Engineer: This site on a deazaflavin-dependent nitroreductase family protein from the Terrabacteria group mixes greasy side chains with charged ones, so a binder has to cover the first without stranding the second. Ours is a nanobody, numbered sequentially rather than by an antibody scheme.

The target is: MAIYRATDGRLAGHELGLALCLLTTTGRKSGLSRTTPLIFMADDARLVLVASQGGLPTHPMWFLNLRANPDVRVQIRAQTRSMRARVADETERTQLWPRLTAHNPRWARYQSWTDRVIPVVICEPT

The starting binder is: QVQLVESGGGLVQAGGSLRLSCAASGFTFSLLTMAWFRRAPGKEREFVAAIQVALGDTYYADSVKGRFTISRDHAKNTVSLQMNSLRPEDTAVYYCAALLDDDAPGESARLYDYWGQGTRVTVSA

Predicted complex (target, then binder):
Amino acid sequence: MAIYRATDGRLAGHELGLALCLLTTTGRKSGLSRTTPLIFMADDARLVLVASQGGLPTHPMWFLNLRANPDVRVQIRAQTRSMRARVADETERTQLWPRLTAHNPRWARYQSWTDRVIPVVICEPT
Amino acid sequence: QVQLVESGGGLVQAGGSLRLSCAASGFTFSLLTMAWFRRAPGKEREFVAAIQVALGDTYYADSVKGRFTISRDHAKNTVSLQMNSLRPEDTAVYYCAALLDDDAPGESARLYDYWGQGTRVTVSA
Repeated sequence: MAIYRATDGRLAGHELGLALCLLTTTGRKSGLSRTTPLIFMADDARLVLVASQGGLPTHPMWFLNLRANPDVRVQIRAQTRSMRARVADETERTQLWPRLTAHNPRWARYQSWTDRVIPVVICEPT
Repeated sequence: QVQLVESGGGLVQAGGSLRLSCAASGFTFSLLTMAWFRRAPGKEREFVAAIQVALGDTYYADSVKGRFTISRDHAKNTVSLQMNSLRPEDTAVYYCAALLDDDAPGESARLYDYWGQGTRVTVSA
């Protein structure tokens, strides 16, 4: 059991200036739920995620899962929501990227380490 | 200030056990992926084990799987490495490392932003 769930995000949510969510996807091979803690950026009612994998050349499992099944659950603090994930198109990515890298500068570093265009994922409420 | 401090290194005979600890201060502990790396003389750092603190997911190098166990203690903001069935090849300086971005795979040293000073483990034949 993750400390995030036990404290409803109180310890993880705000203490370093970066907020975590818990993203639950459906495993594309197993069909089982998979939960991953991720740094996110709020954008009005949307949540924006970055599939950085630390700048490695392969996509993270949660990204591959949500491409196969875009219905996800997202927990922030004590509140869990059903959301629909999609990959930002080129225009959306260009508009969001400066805000994302201001929010978490490590994403710019990760992008510099790989030829993979790191995907940006937009989660919208359902 | 953020700080990682290792402890528990020492001299141990082959077949023995040793427990390393890494205290993390200045962090929100649950945001971390924490890892152990080691460097034997004349070699590059190699990954040993990692834990995603929030979920407790663990990862091990093949060379230590089944012998080493990484664990977390939320009350103490500490990650430990229990090392059993030690071999002379395990002799190295062991480093604690931490990463705030928790979607990283945990195994590449370049991903870790924070490093301890290291604790020496010597395993005698």

Analyst: All structures and outcomes here are computed, with no experiment behind them. Each variant is compared with the parent sequence, the best design so far. Residues are the binder's unless I assign them to the target.

Engineer: Would L32Y, in CDR1, tighten or loosen the grip on the target?

Analyst: Tighten it, by prediction. Leu32 has no steady contact, whereas Tyr32 rests against Glu15 in a target loop and hydrogen-bonds to it, although Thr28 loses its own bond to that residue. Tyrosine's reach and hydroxyl probably suit the carboxylate. This becomes the parent sequence.

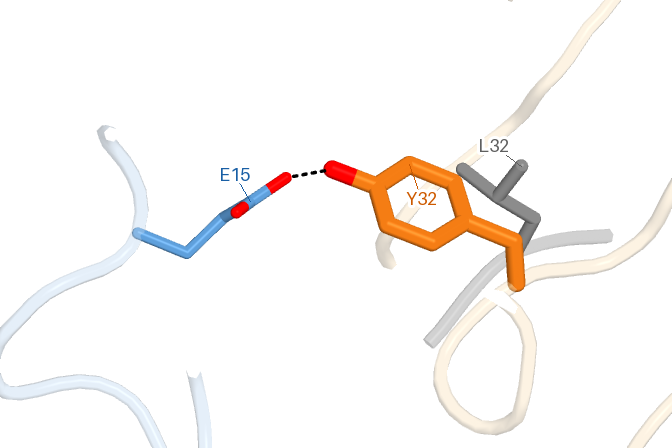
L32Y beside target Glu15, with the old side chain gray, the new one orange and the target blue. These views use one predicted model apiece and draw its polar contacts as dashes; the text follows the consensus of the predictions, so the two can differ.

Engineer: Does D101I, in CDR3, compromise recognition of the target?

Analyst: No, predicted recognition is essentially unaffected. Asp101 lacks a steady partner, while Ile101 meets Leu20 and Pro37 on the target's strands, and Asp103 picks up target Pro60. The added contacts bring no clear benefit, so the parent sequence stays.

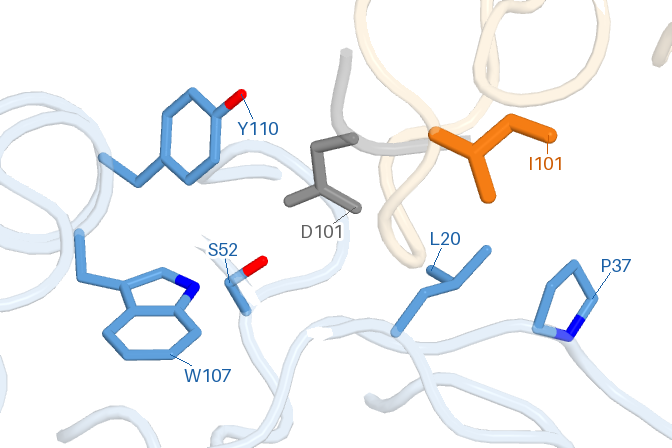
D101I with target Leu20, Pro37, Ser52, Trp107 and Tyr110.

Engineer: How do T28R in CDR1 and D103Y in CDR3 together alter the interaction?

Analyst: The modelled interaction is greatly diminished. In the parent, Thr28 hydrogen-bonds to the backbone of target Ala12, and Asp103 touches target Leu38 and Trp62, bonding to the latter. The variant cannot be placed reliably. The larger side chains may not fit, but neither can be blamed separately.

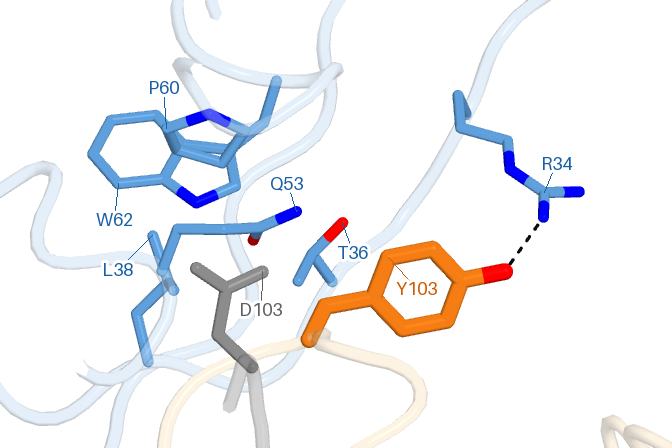
D103Y with target Thr36, Leu38, Pro60 and Trp62.

Engineer: Does L31R, in CDR1, help or hurt?

Analyst: It is predicted to hurt badly. Leu31 nestles against target Leu11 and Leu20, and with arginine no dependable binding arrangement emerges. A charge is probably poorly accommodated between those leucines.

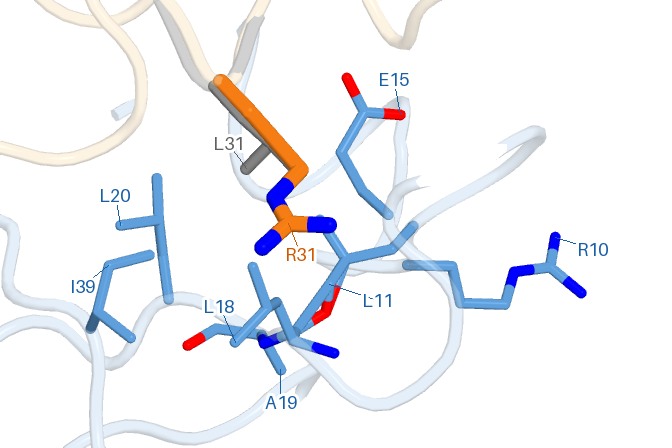
L31R laid onto the parent's pose, near target Arg10, Leu11, Glu15 and Leu20.

Engineer: Should L100R, in CDR3, be considered a downgrade from the parent sequence?

Analyst: Yes, a large predicted downgrade. Leu100 leans on Ile39 in a target strand, while the arginine variant has no trustworthy placement. Burying a charge against isoleucine would cost hydration and return little.

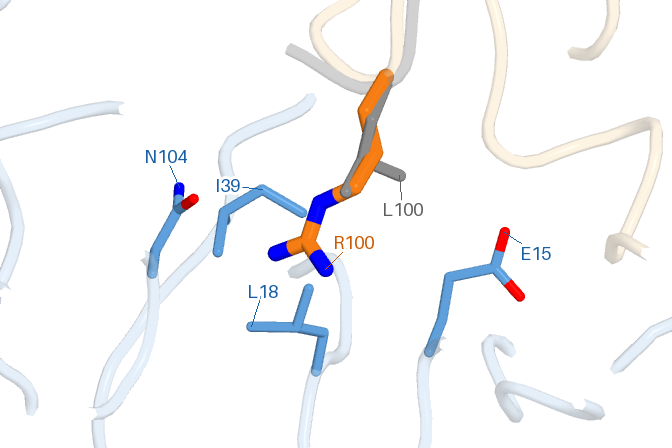
L100R laid onto the parent's pose, near target Glu15, Leu18, Ile39 and Asn104.

Engineer: Would D113Y, in CDR3, tighten or loosen the grip?

Analyst: Loosen it greatly, the prediction says. Asp113 forms a salt bridge with Arg106 on a target helix, and with tyrosine the binder's position becomes uncertain. A neutral ring cannot replace that charge pairing, which may be the reason.

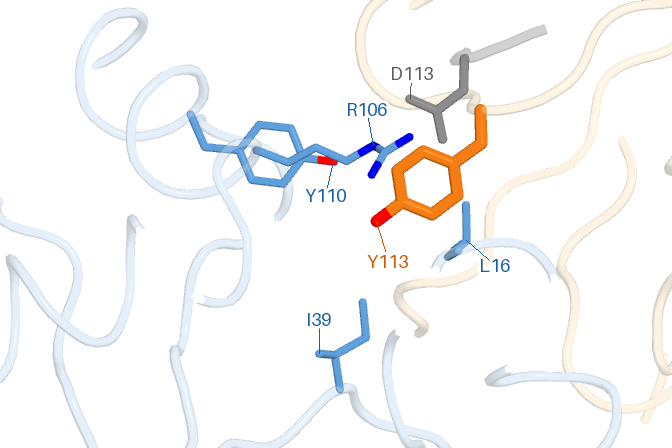
D113Y with target Leu16, Ile39, Arg106 and Tyr110.

Engineer: Does L31D compromise recognition?

Analyst: Yes, computed recognition is severely compromised. Where leucine sits against target Leu11 and Leu20, aspartate yields no credible complex. Both charges fare badly here, which suggests that the patch needs a nonpolar partner.

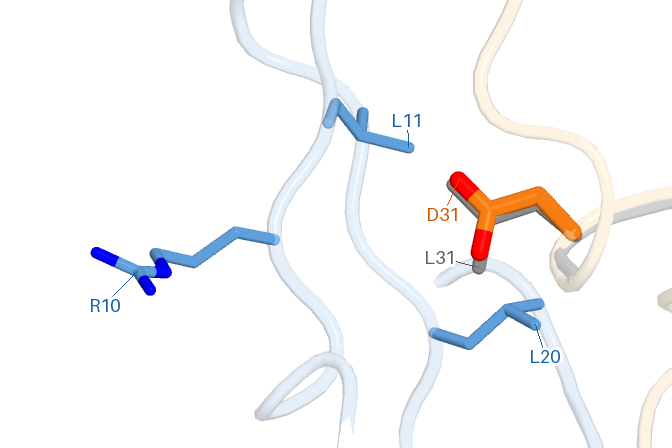
L31D laid onto the parent's pose, near target Arg10, Leu11 and Leu20.

Engineer: What do P105L and L111K, both in CDR3, do to the interaction?

Analyst: They are expected to diminish it. Pro105 lies against target Gln53 and Leu56, whereas Leu105 only grazes the glutamine. Leu111 contacts target Gly54, Tyr110 and Trp113; Lys111 keeps the glycine but trades both rings for target Leu56. Asp102 gains a hydrogen bond to target Ser52. The lost packing plausibly outweighs that gain, though each change's share is unknown.

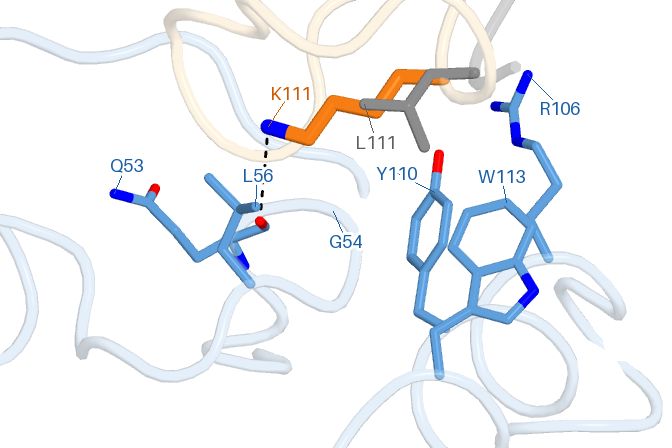
L111K with target Gly54, Leu56, Tyr110 and Trp113.

Engineer: Does Y32A help or hurt?

Analyst: It hurts a great deal in the prediction. Alanine lacks the ring and hydroxyl that engage target Glu15, and the binder finds no convincing seat. The lost bond is probably only part of it, since the starting leucine manages without one. Side-chain bulk may also support CDR1.

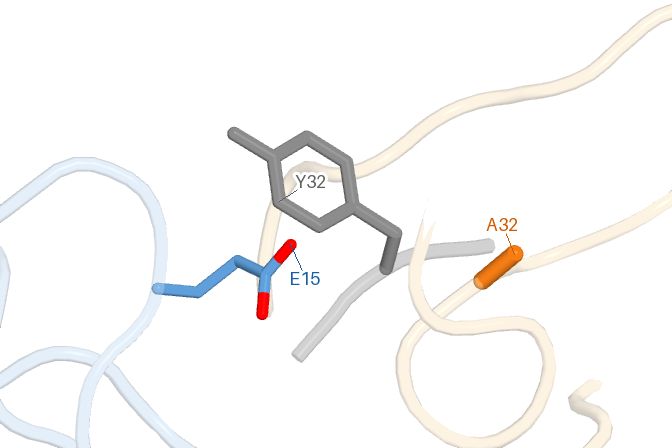
Y32A beside target Glu15.

Engineer: Is D101I combined with A104S, also in CDR3, a downgrade?

Analyst: No, a large predicted upgrade. Where Asp101 has no steady contact, Ile101 covers target Leu20, Pro37 and Ile39. Ala104 only brushes target Gln53, Gly54 and Tyr110, while Ser104 settles against the glutamine. Target Glu15 also gains hydrogen bonds from Thr28 and contact with Leu31. Because D101I alone makes little difference, the serine appears to matter, either by itself or in cooperation with isoleucine. Both changes enter the parent sequence.

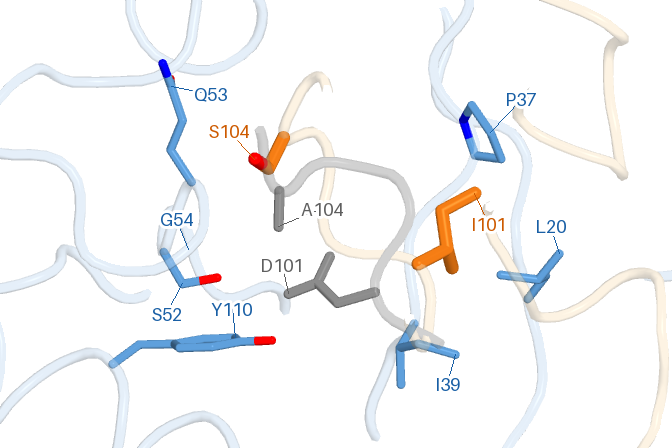
D101I and A104S with target Leu20, Pro37, Ile39 and Gln53.

Engineer: Would L100W with D113E tighten or loosen the grip?

Analyst: Loosen it sharply, as modelled. Trp100 keeps leucine's contacts with target Leu18, Ile39 and Arg106 and adds target Leu16. Asp113 bridges target Arg106 and Arg109, but Glu113 holds only the first. The binder shifts, and Tyr32 and the Thr28 backbone let go of target Glu15, although Thr28 now rests against it and Asp103 bonds to target Ser52. The extra bulk may lever CDR1 out of place, but this variant cannot separate the two changes.

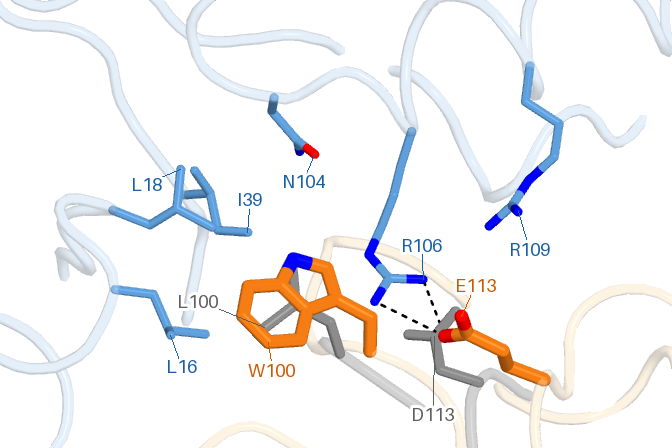
L100W and D113E with target Leu16, Leu18, Ile39, Arg106 and Arg109.

Engineer: Does Y32L with D113E compromise recognition?

Analyst: Yes, predicted recognition is compromised. Leu32 gives up tyrosine's bond and packing with target Glu15, and Leu31 loses touch with that residue too. Glu113 retains the salt bridges to target Arg106 and Arg109 and also lies against the former. That points toward the missing tyrosine, in line with L32Y, though glutamate may contribute.

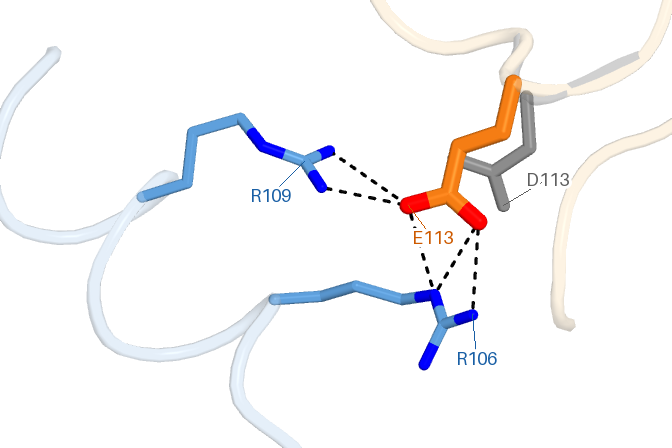
D113E with target Arg106 and Arg109.

Engineer: How does L99Y, in CDR3, alter the interaction?

Analyst: The computed interaction is enhanced. Leucine and tyrosine both merely skim target Tyr110, so local contacts don't explain it. Elsewhere, Asp102 gains a hydrogen bond to target Trp107, while Leu31, Ile101 and Leu111 lose contact with target Glu15, Leu20 and Trp113, respectively. The effect may be indirect, through the loop's shape. Tyr99 joins the parent sequence.

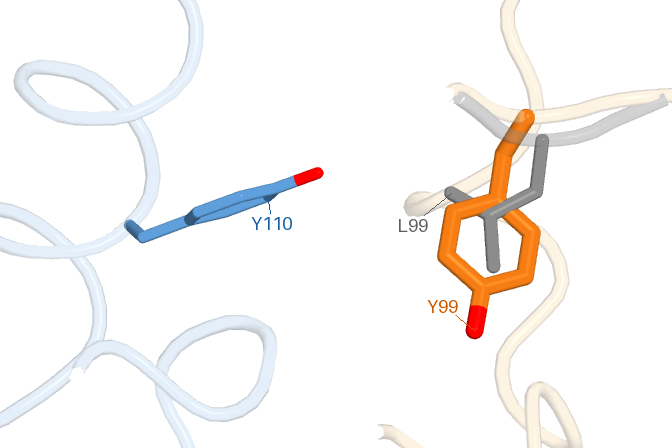
L99Y beside target Tyr110.

Engineer: Do Y32N and I101V together help or hurt?

Analyst: They are predicted to hurt severely. Asn32 scarcely reaches target Glu15, which tyrosine both touches and bonds to. Ile101 contacts target Pro37 and Ile39, whereas Val101 meets target Leu20 and Pro37, and the binder moves. Shorter side chains may fail to hold it in place, though neither change is isolated.

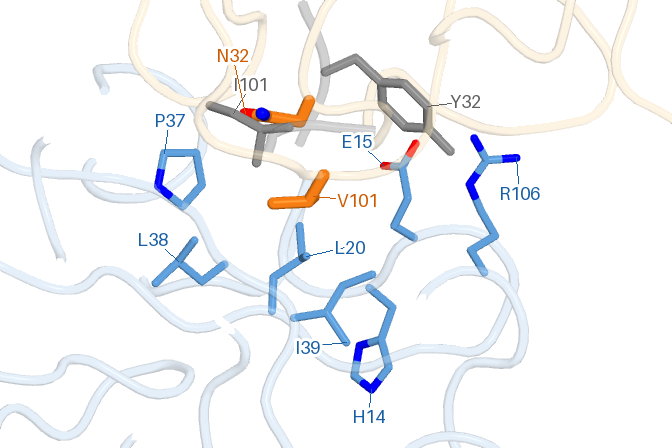
Y32N and I101V with target Glu15, Leu20, Pro37 and Ile39.

Engineer: Should L100D count as a downgrade?

Analyst: Yes, a steep one by prediction. Leu100 fits against target Leu18, Ile39 and Arg106, and aspartate leaves the binding geometry unresolved despite that nearby positive charge. Taken with L100R, this suggests that nonpolar packing is what counts here.

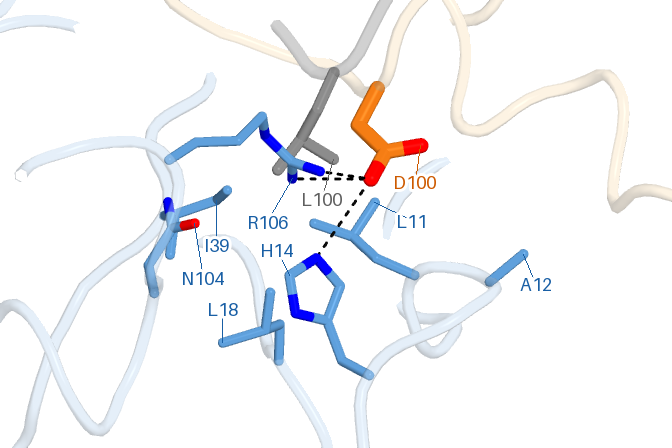
L100D with target Leu18, Ile39, Asn104 and Arg106.

Engineer: Which design ranks highest overall?

Analyst: The one carrying L32Y, L99Y, D101I and A104S. Its interface is predicted with confidence and ranks far above the start.

Its sequence is: QVQLVESGGGLVQAGGSLRLSCAASGFTFSLYTMAWFRRAPGKEREFVAAIQVALGDTYYADSVKGRFTISRDHAKNTVSLQMNSLRPEDTAVYYCAAYLIDDSPGESARLYDYWGQGTRVTVSA

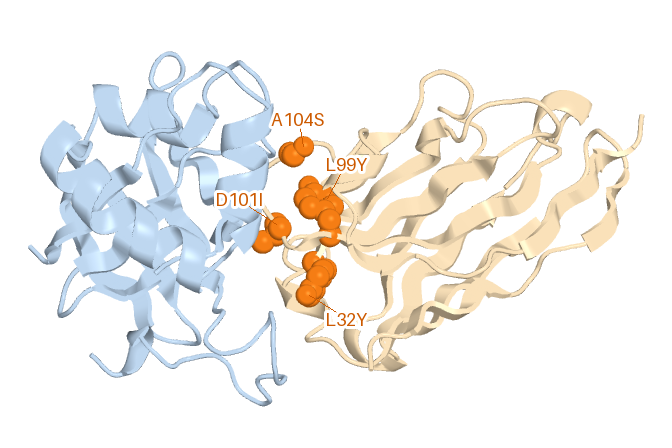
The whole final complex, with the target pale blue, the binder pale orange and the side chains that differ from the start as orange spheres.

Engineer: What does this target want from a binder?

Analyst: The predictions favor nonpolar side chains over the target's strands: Leu31 on target Leu20, Leu100 and Ile101 around target Ile39, and Ile101 with CDR2's Ala54 and Leu55 at target Pro37. Leu111 adds packing on target Gly54 and Tyr110.

Around that core, they favor matched polar partners. Tyr32 bonds to target Glu15, Asp102 to target Ser52, Trp107 and the Gln53 and Gly54 backbone, and Tyr114 to target His14, while acidic Asp113 pairs with target Arg106 and Arg109. Ser104 alongside Ile101 is preferred, as is Tyr99, perhaps for shaping CDR3.

They disfavor either charge at 31 or 100, a small side chain at 32, and tyrosine in place of the acid at 113. On evidence from paired changes only, they also argue against extra bulk at 28 and 103, tryptophan at 100 with glutamate at 113, and leucine at 105 with lysine at 111.